# Improving a Nanobody Against a Sensor Histidine Kinase, One Variant at a Time

The target is a sensor histidine kinase from Actinomycetes.

Target sequence: MAEAGVYVRLEVSGPAGATPPPAVELTGYRIIQESLTNVLRHGGARQATVHVRWEPDGVLITVTNPLTAPPTGEGGSGIPGMRDRVLALGGEFAAGPVSCAAFEVRAHLPIKGPS

Starting nanobody: QVQLQESGGGLVQAGGSLRLSCAASGTTYSGGTQGWYRQAPGKQREWVAGILPFGLKLYADFVKGRFTISRDNAKNTVFLQMNSLKPEDTAVYYCNRGRILVMIIPGPWGKGTQVTVSS

Predicted starting complex, target first:
């Protein structure tokens, strides 16, 4: 019957094998989890693309999902918490529509020797 | 430390069903992210489905509603119910525990369980 879940196209690029610091790994995990939970909660197509791109100085995580109806949900989306976690690591965070047909959460997490 | 063993594969005709199991031994449970992967001959291993802490279920796009992942925390076991199987689903299926979700698995991998779908 109806199983709760998100259909995900998963793409990983960049040099394989690097192990991120634990704080980066946990934050990346939470970004993906919260973004996909938002996809599930806010209806529409339950589809998303998750892209993890490894770079020499960090990892870029992008979660993109179709926009099937104008979102009007207020702050209950977890976006402020995701932003706070990314910024606490010195990263960059953005979330919002990237076209009339797609919404994106984008987080760049640095891997250079944090303090 | 934690070892995972896959079982439940077999030979089935197209349209049939199989239920795979991934039993964990060692410690803890509930906790982590667990996923199913598959590798057909001559192809790279690909992710099939995952279940995150707190129960969020994720499926690769090609699953299209045919497979369901679930977890029984009391038995420390994750299942993959596969329905409406197609010959293209023929592969060795592996479970593993993800470190960054289901995307980067450092290994090691088990022997897997063979699923063969005949037409």
């Amino acid at each position: 019957m109806a199983e709760a879940g998100v259909y995900v196209r998963l793409e990983v690029s960049g040099p394989a094998g690097a192990t991120p610091p634990p704080a980066v790994e946990l934050t990346g995990y939470r970004i993906i989890q919260e973004s996909l939970t938002n996809v599930l909660r806010h209806g529409g197509a339950r589809q998303a693309t998750v892209h993890v791109r490894w770079e020499p100085d960090g990892v870029l995580i992008t979660v993109t999902n179709p926009l099937t109806a104008p979102p009007t949900g207020e702050g209950g989306s977890g976006i402020p918490g995701m932003r706070d976690r990314v910024l606490a690591l010195g990263g960059e965070f953005a979330a919002g529509p990237v076209s009339c047909a797609a919404f994106e959460v984008r987080a760049h997490l640095p891997i250079k020797g944090p303090s | 430390q934690v070892q995972l063993q896959e079982s439940g594969g077999g030979l089935v005709q197209a349209g049939g069903s199989l239920r795979l199991s991934c039993a964990a031994s060692g410690t803890t449970y509930s906790g982590g992210t667990q996923g199913w992967y598959r590798q057909a001959p001559g192809k790279q291993r690909e992710w099939v489905a995952g279940i995150l802490p707190f129960g969020l279920k994720l499926y690769a796009d090609f699953v299209k509603g045919r497979f369901t992942i679930s977890r029984d925390n009391a038995k420390n076991t994750v299942f993959l119910q596969m329905n409406s199987l197609k010959p293209e689903d023929t592969a060795v299926y592996y479970c593993n525990r993800g470190r960054i979700l289901v995307m980067i698995i450092p290994g090691p991998w088990g022997k897997g369980t063979q699923v063969t779908v005949s037409s």

The structures here are computer predictions, and every verdict on binding comes from scoring those predicted interfaces, not from a measurement.

## 1. P53L and L101K

Here's my read on P53L with L101K: probably a large loss in affinity. The best design so far remains the starting nanobody. There, P53 in CDR2 packs against the target's Y29, and L101 in CDR3 sits loosely near the target's Y29 and I32. The variant settles into no reliable predicted arrangement, so it has no new contacts to read. One plausible factor is the lysine, which brings a positive charge to a spot where leucine offers a nonpolar side chain.

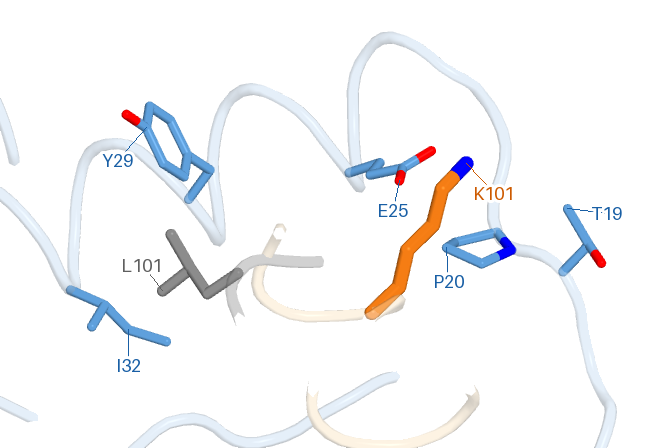
L101K beside the target's Y29 and I32, with the old side chain in gray, the new one in orange and the target in blue; the variant is laid onto the earlier design's pose. Each close-up shows one of several predicted models, with close polar atoms joined by dashes; a bond that most other predictions lack is treated as absent in the text.

## 2. P53I and K57T

With P53I and K57T together, the complex is predicted to be much weaker, and the change is not kept. In the best design so far, K57 in CDR2 forms a salt bridge with the target's E3, and its backbone hydrogen-bonds with the backbone of V6. P53 again rests on Y29. The variant yields no dependable pose. Threonine is uncharged and cannot replace the salt bridge, which may contribute, but the pair cannot show which change matters more.

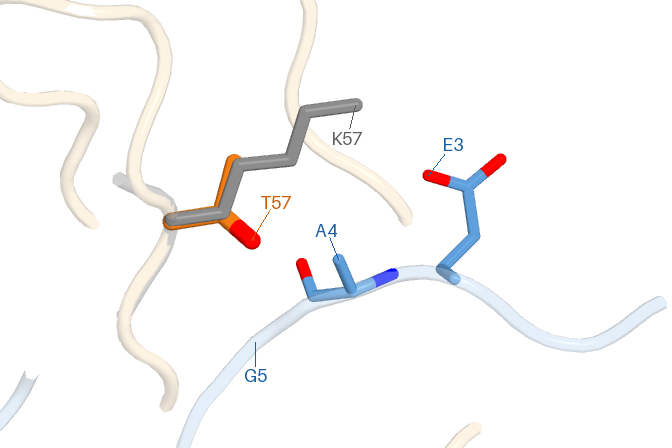
K57T near the target's E3, A4 and G5, laid onto the earlier design's pose.

## 3. L52F, P53S, Y59E and L101F

Computed for L52F, P53S, Y59E and L101F: far weaker binding to the target. The starting nanobody stays in place. Its L52 packs on the target's Q33, P53 on Y29 and Y59 on Y7, while the backbone of Y59 pairs with V6 and V8. L101 lies loosely by Y29 and I32. Once more the prediction gives no trustworthy pose. Serine offers Y29 less nonpolar surface than proline does, a possible handicap, but four simultaneous changes leave the blame unassigned.

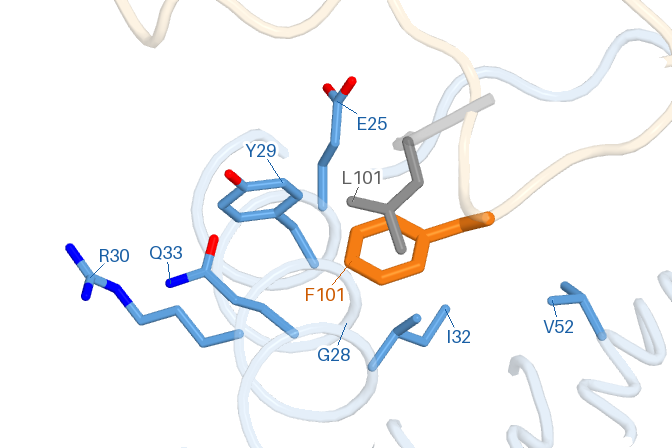
L101F among the target's E25, Y29, I32 and V52, laid onto the earlier design's pose.

## 4. P53I and F54S

Assuming the binder acquires P53I and F54S, its complex with the target is predicted to be more stable. This variant becomes the best design so far. I53 still packs on the target's Y29 and adds a hydrogen bond to it from its own backbone. Next door, F54 had only a loose contact with Q33, whereas S54 hydrogen-bonds to it. In CDR3, I100 now packs on Y29, I104 on V52 and I105 on W54. A likely reason is that proline has no backbone N–H to donate while isoleucine does, and that serine is polar enough to suit Q33. The two changes are not separated.

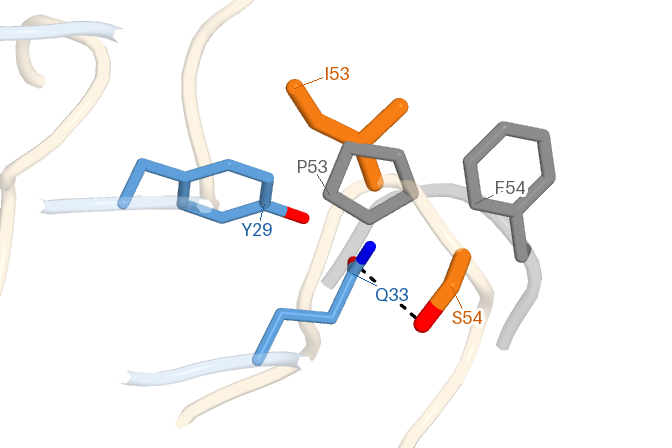
P53I and F54S beside the target's Y29 and Q33.

## 5. L52W and L101I

My note on L52W with L101I: probably a much worse binder, so neither change is carried forward. W52 keeps the packing of L52 on the target's Y29 and Q33 and adds a hydrogen bond to Y29. L101 had packed on E25 and Y29, but I101 packs on I32 instead. The whole pose shifts: I53 loses its contacts with Y29, and S54 loses its hydrogen bond to Q33. D61 gains a salt bridge with the target's R9, which evidently does not compensate. Tryptophan's bulk may help drive the shift, though L101I could as well.

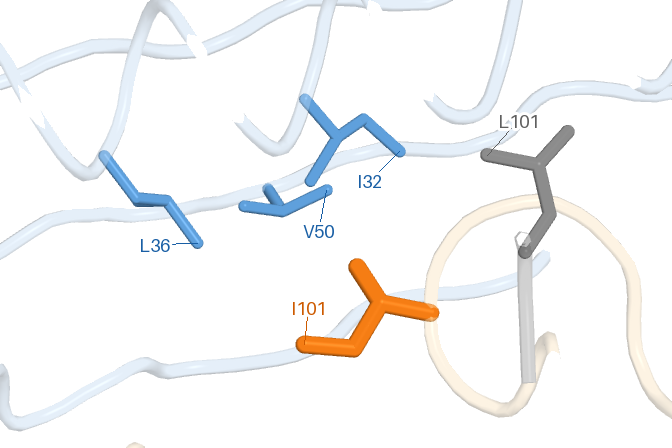
L101I near the target's I32, L36 and V50, with the old binder laid onto the new pose.

## 6. L52F, I53P, S54H and L101Y

When L52F, I53P, S54H and L101Y are introduced into the best design so far, binding to the target is predicted to weaken, and the design stays as it was. F52 holds the same contacts with Y29 and Q33 that L52 had. P53 loses the backbone hydrogen bond to Y29 and most of the packing there. H54 packs on Q33 where S54 hydrogen-bonded to it, and Y101 keeps E25 but not Y29. The return of proline, with no backbone N–H, probably accounts for part of the loss.

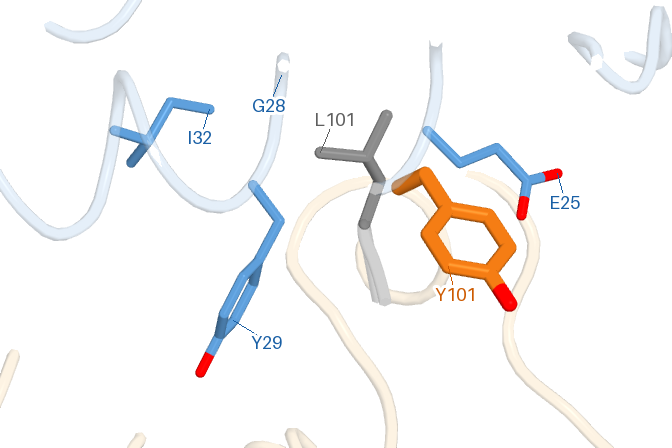
L101Y close to the target's E25, G28, Y29 and I32.

## 7. L52F and I104F

Here's my read on L52F with I104F: probably a loss in affinity. The earlier design is retained. F52 again packs on the target's Y29 and Q33, just as L52 does. In CDR3, I104 packs on V12 and V52, while F104 touches L10 and V12. L101 moves from Y29 to V52, and I53 stops packing on Y29. Phenylalanine is larger than isoleucine and may crowd this nonpolar patch, but the contacts do not settle the matter.

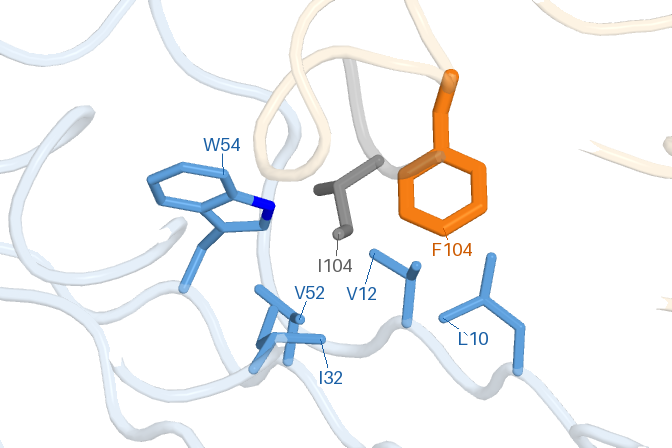
I104F amid the target's L10, V12, V52 and W54.

## 8. G31Y, G32Y, T33V and L52F

With G31Y, G32Y, T33V and L52F, the predicted outcome is a gain for complex formation, and all four changes carry forward. In CDR1, neither G31 nor G32 has a steady contact with the target. Y31 packs on E25, L26 and Y29, and its side chain hydrogen-bonds to the backbone of L26. Y32 hydrogen-bonds to Y29 through its own backbone. V33 keeps T33's packing on Y29, and F52 keeps L52's contacts. Some packing by I53, L101 and I105 is lost. The likeliest benefit is the aromatic, polar side chain at 31, where glycine has none, but the four changes are not tested apart.

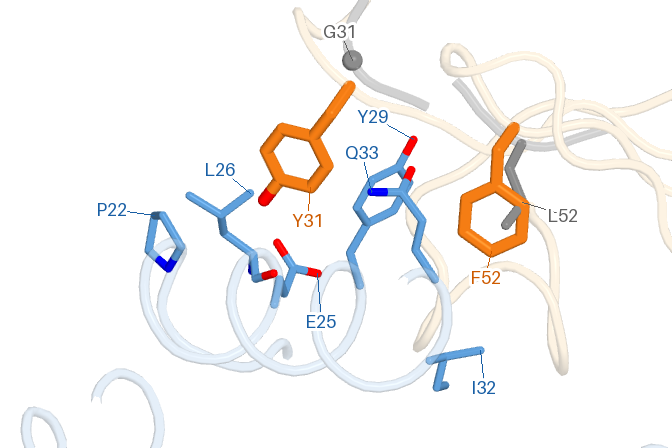
G31Y and L52F with the target's E25, L26, Y29 and Q33.

## 9. S54Q, L56W, Y59L and I100M

Computed for S54Q, L56W, Y59L and I100M: much weaker binding to the target. None is kept. Q54 hydrogen-bonds to Y29 instead of Q33, and W56 packs on T37 and L40 instead of L36. L59 preserves the backbone pairing with V6 and V8 but no longer packs on G5, and M100 matches I100's contacts. Meanwhile Y31 loses its hold on L26 and Y29. The bulk of tryptophan may disturb the fit, though four changes at once prevent a firm reading.

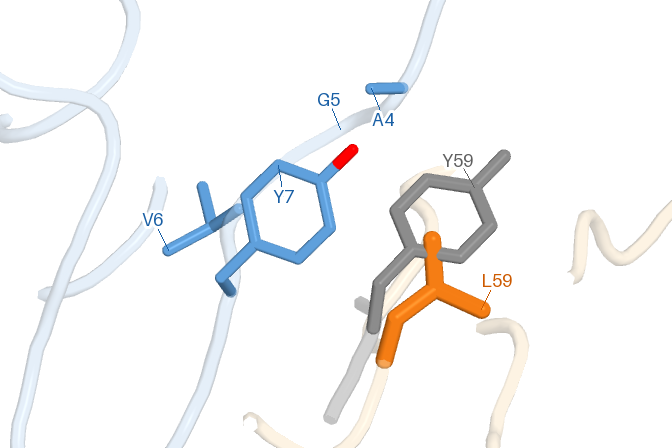
Y59L alongside the target's G5, V6 and Y7.

## 10. L58I and Y59R

Assuming the binder acquires L58I and Y59R, the complex is expected to be about as stable as before. The best design so far is unchanged. I58 keeps the packing on the target's V8 but drops L36. R59 retains the backbone pairing with V6 and V8, still packs on Y7, and adds hydrogen bonds to Y7 and to the backbone of A4. Arginine's polar reach may offset the loss of tyrosine's ring.

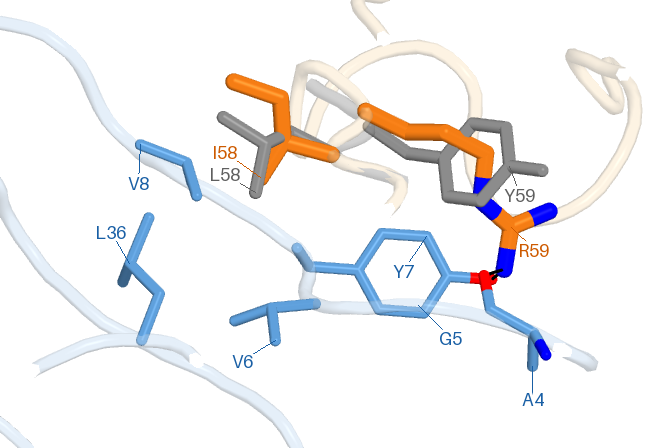
L58I and Y59R near the target's A4, Y7, V8 and L36.

## 11. K57W and L58F

My note on K57W with L58F: probably a far worse binder, and the pair is set aside. In the best design so far, the backbone of K57 hydrogen-bonds with that of the target's V6. W57 packs on A4 and G5 but loses this bond. F58 holds V8 and gives up L36. F52 gains packing on I32 and L36, while Y31 loses its hydrogen bond to L26. Two bulky aromatic side chains side by side may be too much for this edge, although the damage cannot be assigned to either.

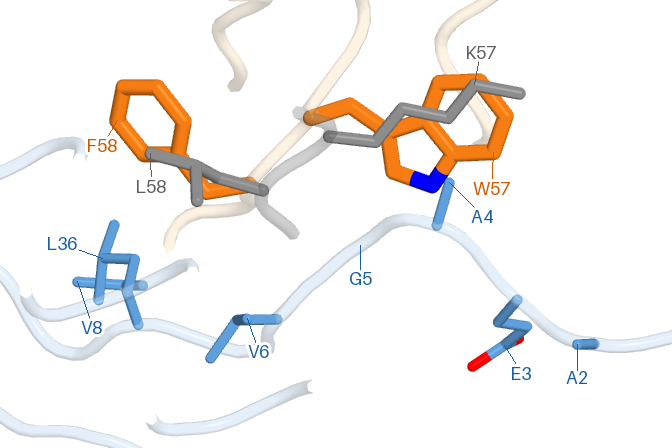
K57W and L58F by the target's A4, G5, V8 and L36.

## 12. K57I and V102L

When K57I and V102L are introduced into the best design so far, predicted binding is left essentially unchanged, so the design stands. I57 keeps the backbone hydrogen bond with the target's V6 and packs on G5. V102 only grazes E25, and L102 has no steady contact. Y31's hydrogen bond to L26 and S54's to Q33 both disappear. The nonpolar contact from isoleucine may balance part of that.

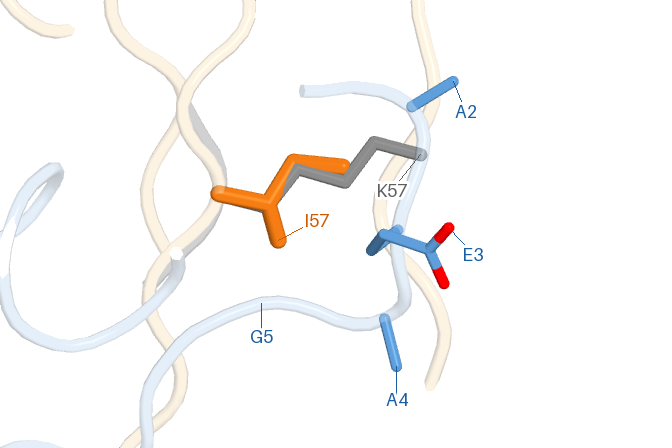
K57I next to the target's E3, A4 and G5.

## 13. Y32V and V33F

Here's my read on Y32V with V33F: probably a loss in affinity, so CDR1 keeps Y32 and V33. V32 packs on the target's Y29 but lacks the backbone hydrogen bond that Y32 makes there. F33 has no steady contact, whereas V33 packs on Y29. Y31 also lets go of L26 and Y29. Phenylalanine's extra size at 33 may be part of the trouble, but the pair does not isolate it.

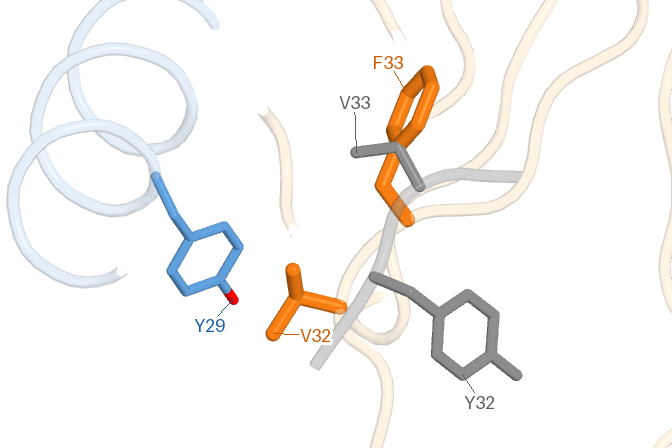
Y32V and V33F around the target's Y29.

## 14. K57L and I105N

With K57L and I105N, the prediction shows no real difference in complex formation, and neither is adopted. L57 keeps the backbone bond with the target's V6 and packs on E3. I105 lies loosely by V12 and A16, and N105 has no steady contact. R99 loses its salt bridge with E25, and Y31 its hydrogen bond to L26, while L56 gains L40 and I104 gains L10. These gains may offset the losses.

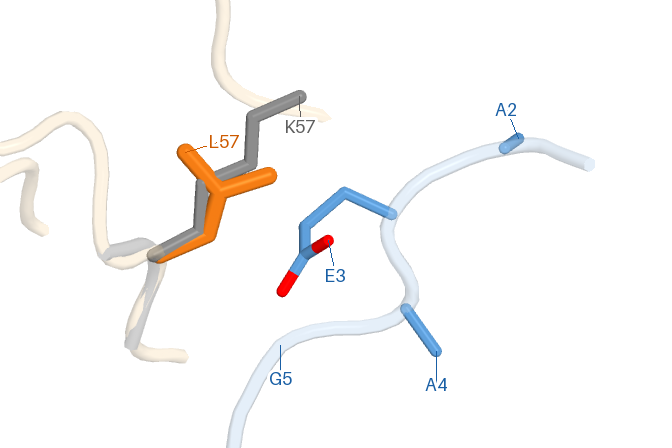
K57L beside the target's E3, A4 and G5.

## 15. S54D and K57I

Computed for S54D and K57I: essentially unaltered binding to the target. The best design so far remains. D54 keeps the hydrogen bond to Q33 and packs on it too, as fits another small polar side chain. I57 retains the backbone bond with V6 and packs on E3 and G5. Against that, Y32 loses its backbone hydrogen bond to Y29.

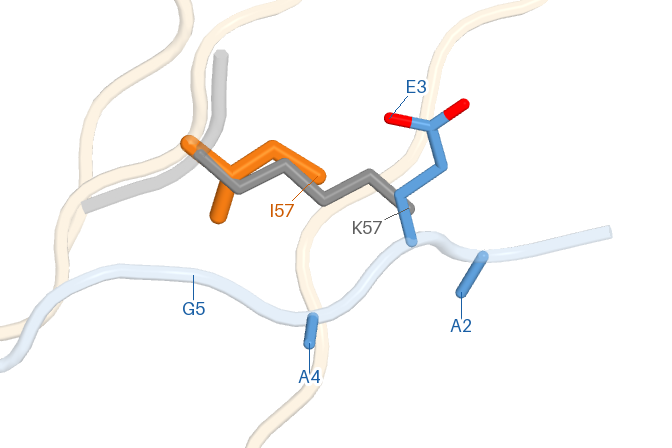
K57I facing the target's E3 and G5.

## 16. Y59I and I104E

Assuming the binder acquires Y59I and I104E, the complex is predicted to be about as stable as before, and the changes are not carried forward. I59 keeps the backbone pairing with V6 and V8 and the packing on Y7, but not G5. E104 loses I104's packing on V12 and V52, perhaps because a charged side chain suits those valines poorly. D61 gains hydrogen bonds to V8 and Q47, which may make up the difference.

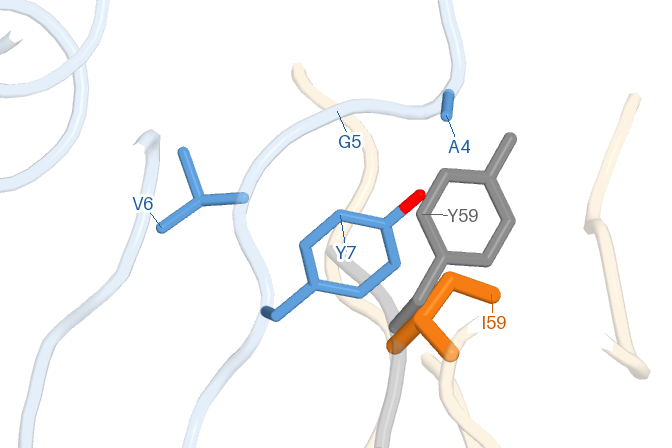
Y59I near the target's G5, V6 and Y7.

## 17. L58I and M103P

My note on L58I with M103P: probably a better binder, and this variant becomes the best design so far. I58 keeps V8 and drops L36. In CDR3, M103 packs on the target's L10, while P103 packs on V12, G14 and W54. F52 also gains I32 and L36, and S54 adds a backbone hydrogen bond to Q33. Y31 loses its hydrogen bond to L26. Proline's compact nonpolar ring may suit the new surroundings, though L58I is not ruled out as a contributor.

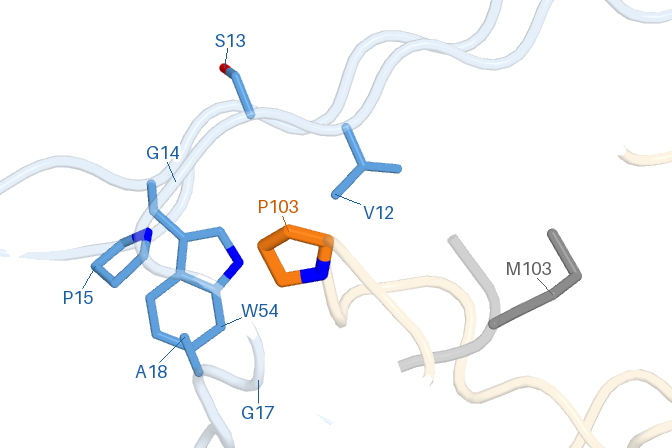
M103P with the target's V12, G14 and W54, the old binder laid onto the new pose.

## What this target wants from a binder

The last variant is the best overall, and it is predicted to bind far better than the starting nanobody.

Final sequence: QVQLQESGGGLVQAGGSLRLSCAASGTTYSYYVQGWYRQAPGKQREWVAGIFISGLKIYADFVKGRFTISRDNAKNTVFLQMNSLKPEDTAVYYCNRGRILVPIIPGPWGKGTQVTVSS

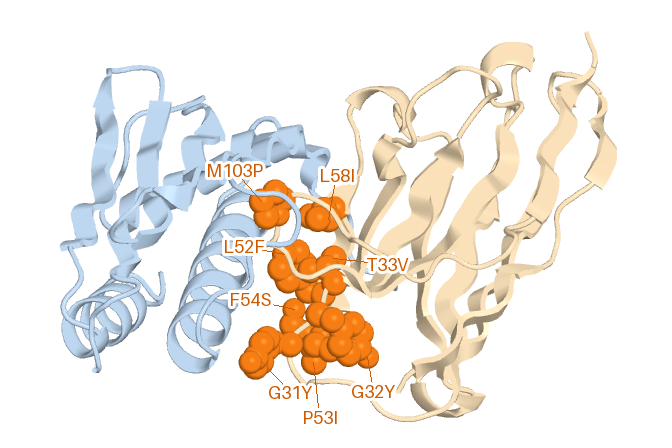
The final complex, with the target in pale blue, the binder in pale orange and the side chains that differ from the start as orange spheres.

The predictions favor a binder that surrounds the target's Y29 and Q33. In CDR1, that means tyrosine at 31, a residue at 32 whose backbone bonds to Y29, and a modest nonpolar side chain at 33. In CDR2, phenylalanine at 52 works within improved designs, while tryptophan appears only in a poor one. Position 53 favors isoleucine over proline, and 54 favors a small polar side chain: serine serves well and aspartate looks tolerable.

Along V6 to V8, the backbone pairing of 57 and 59 seems to matter more than the exact side chain. Lysine, isoleucine and leucine all pass at 57, and tyrosine, arginine and isoleucine at 59, though always in pairs. Isoleucine is acceptable at 58.

In CDR3, keep leucine at 101, since every replacement tried there comes with weaker predicted binding, and favor proline at 103. The predictions advise against proline at 53, lysine at 101 and large aromatics at 56, 57 or 58. Because these arrived alongside other changes, each is a caution, not a proven rule.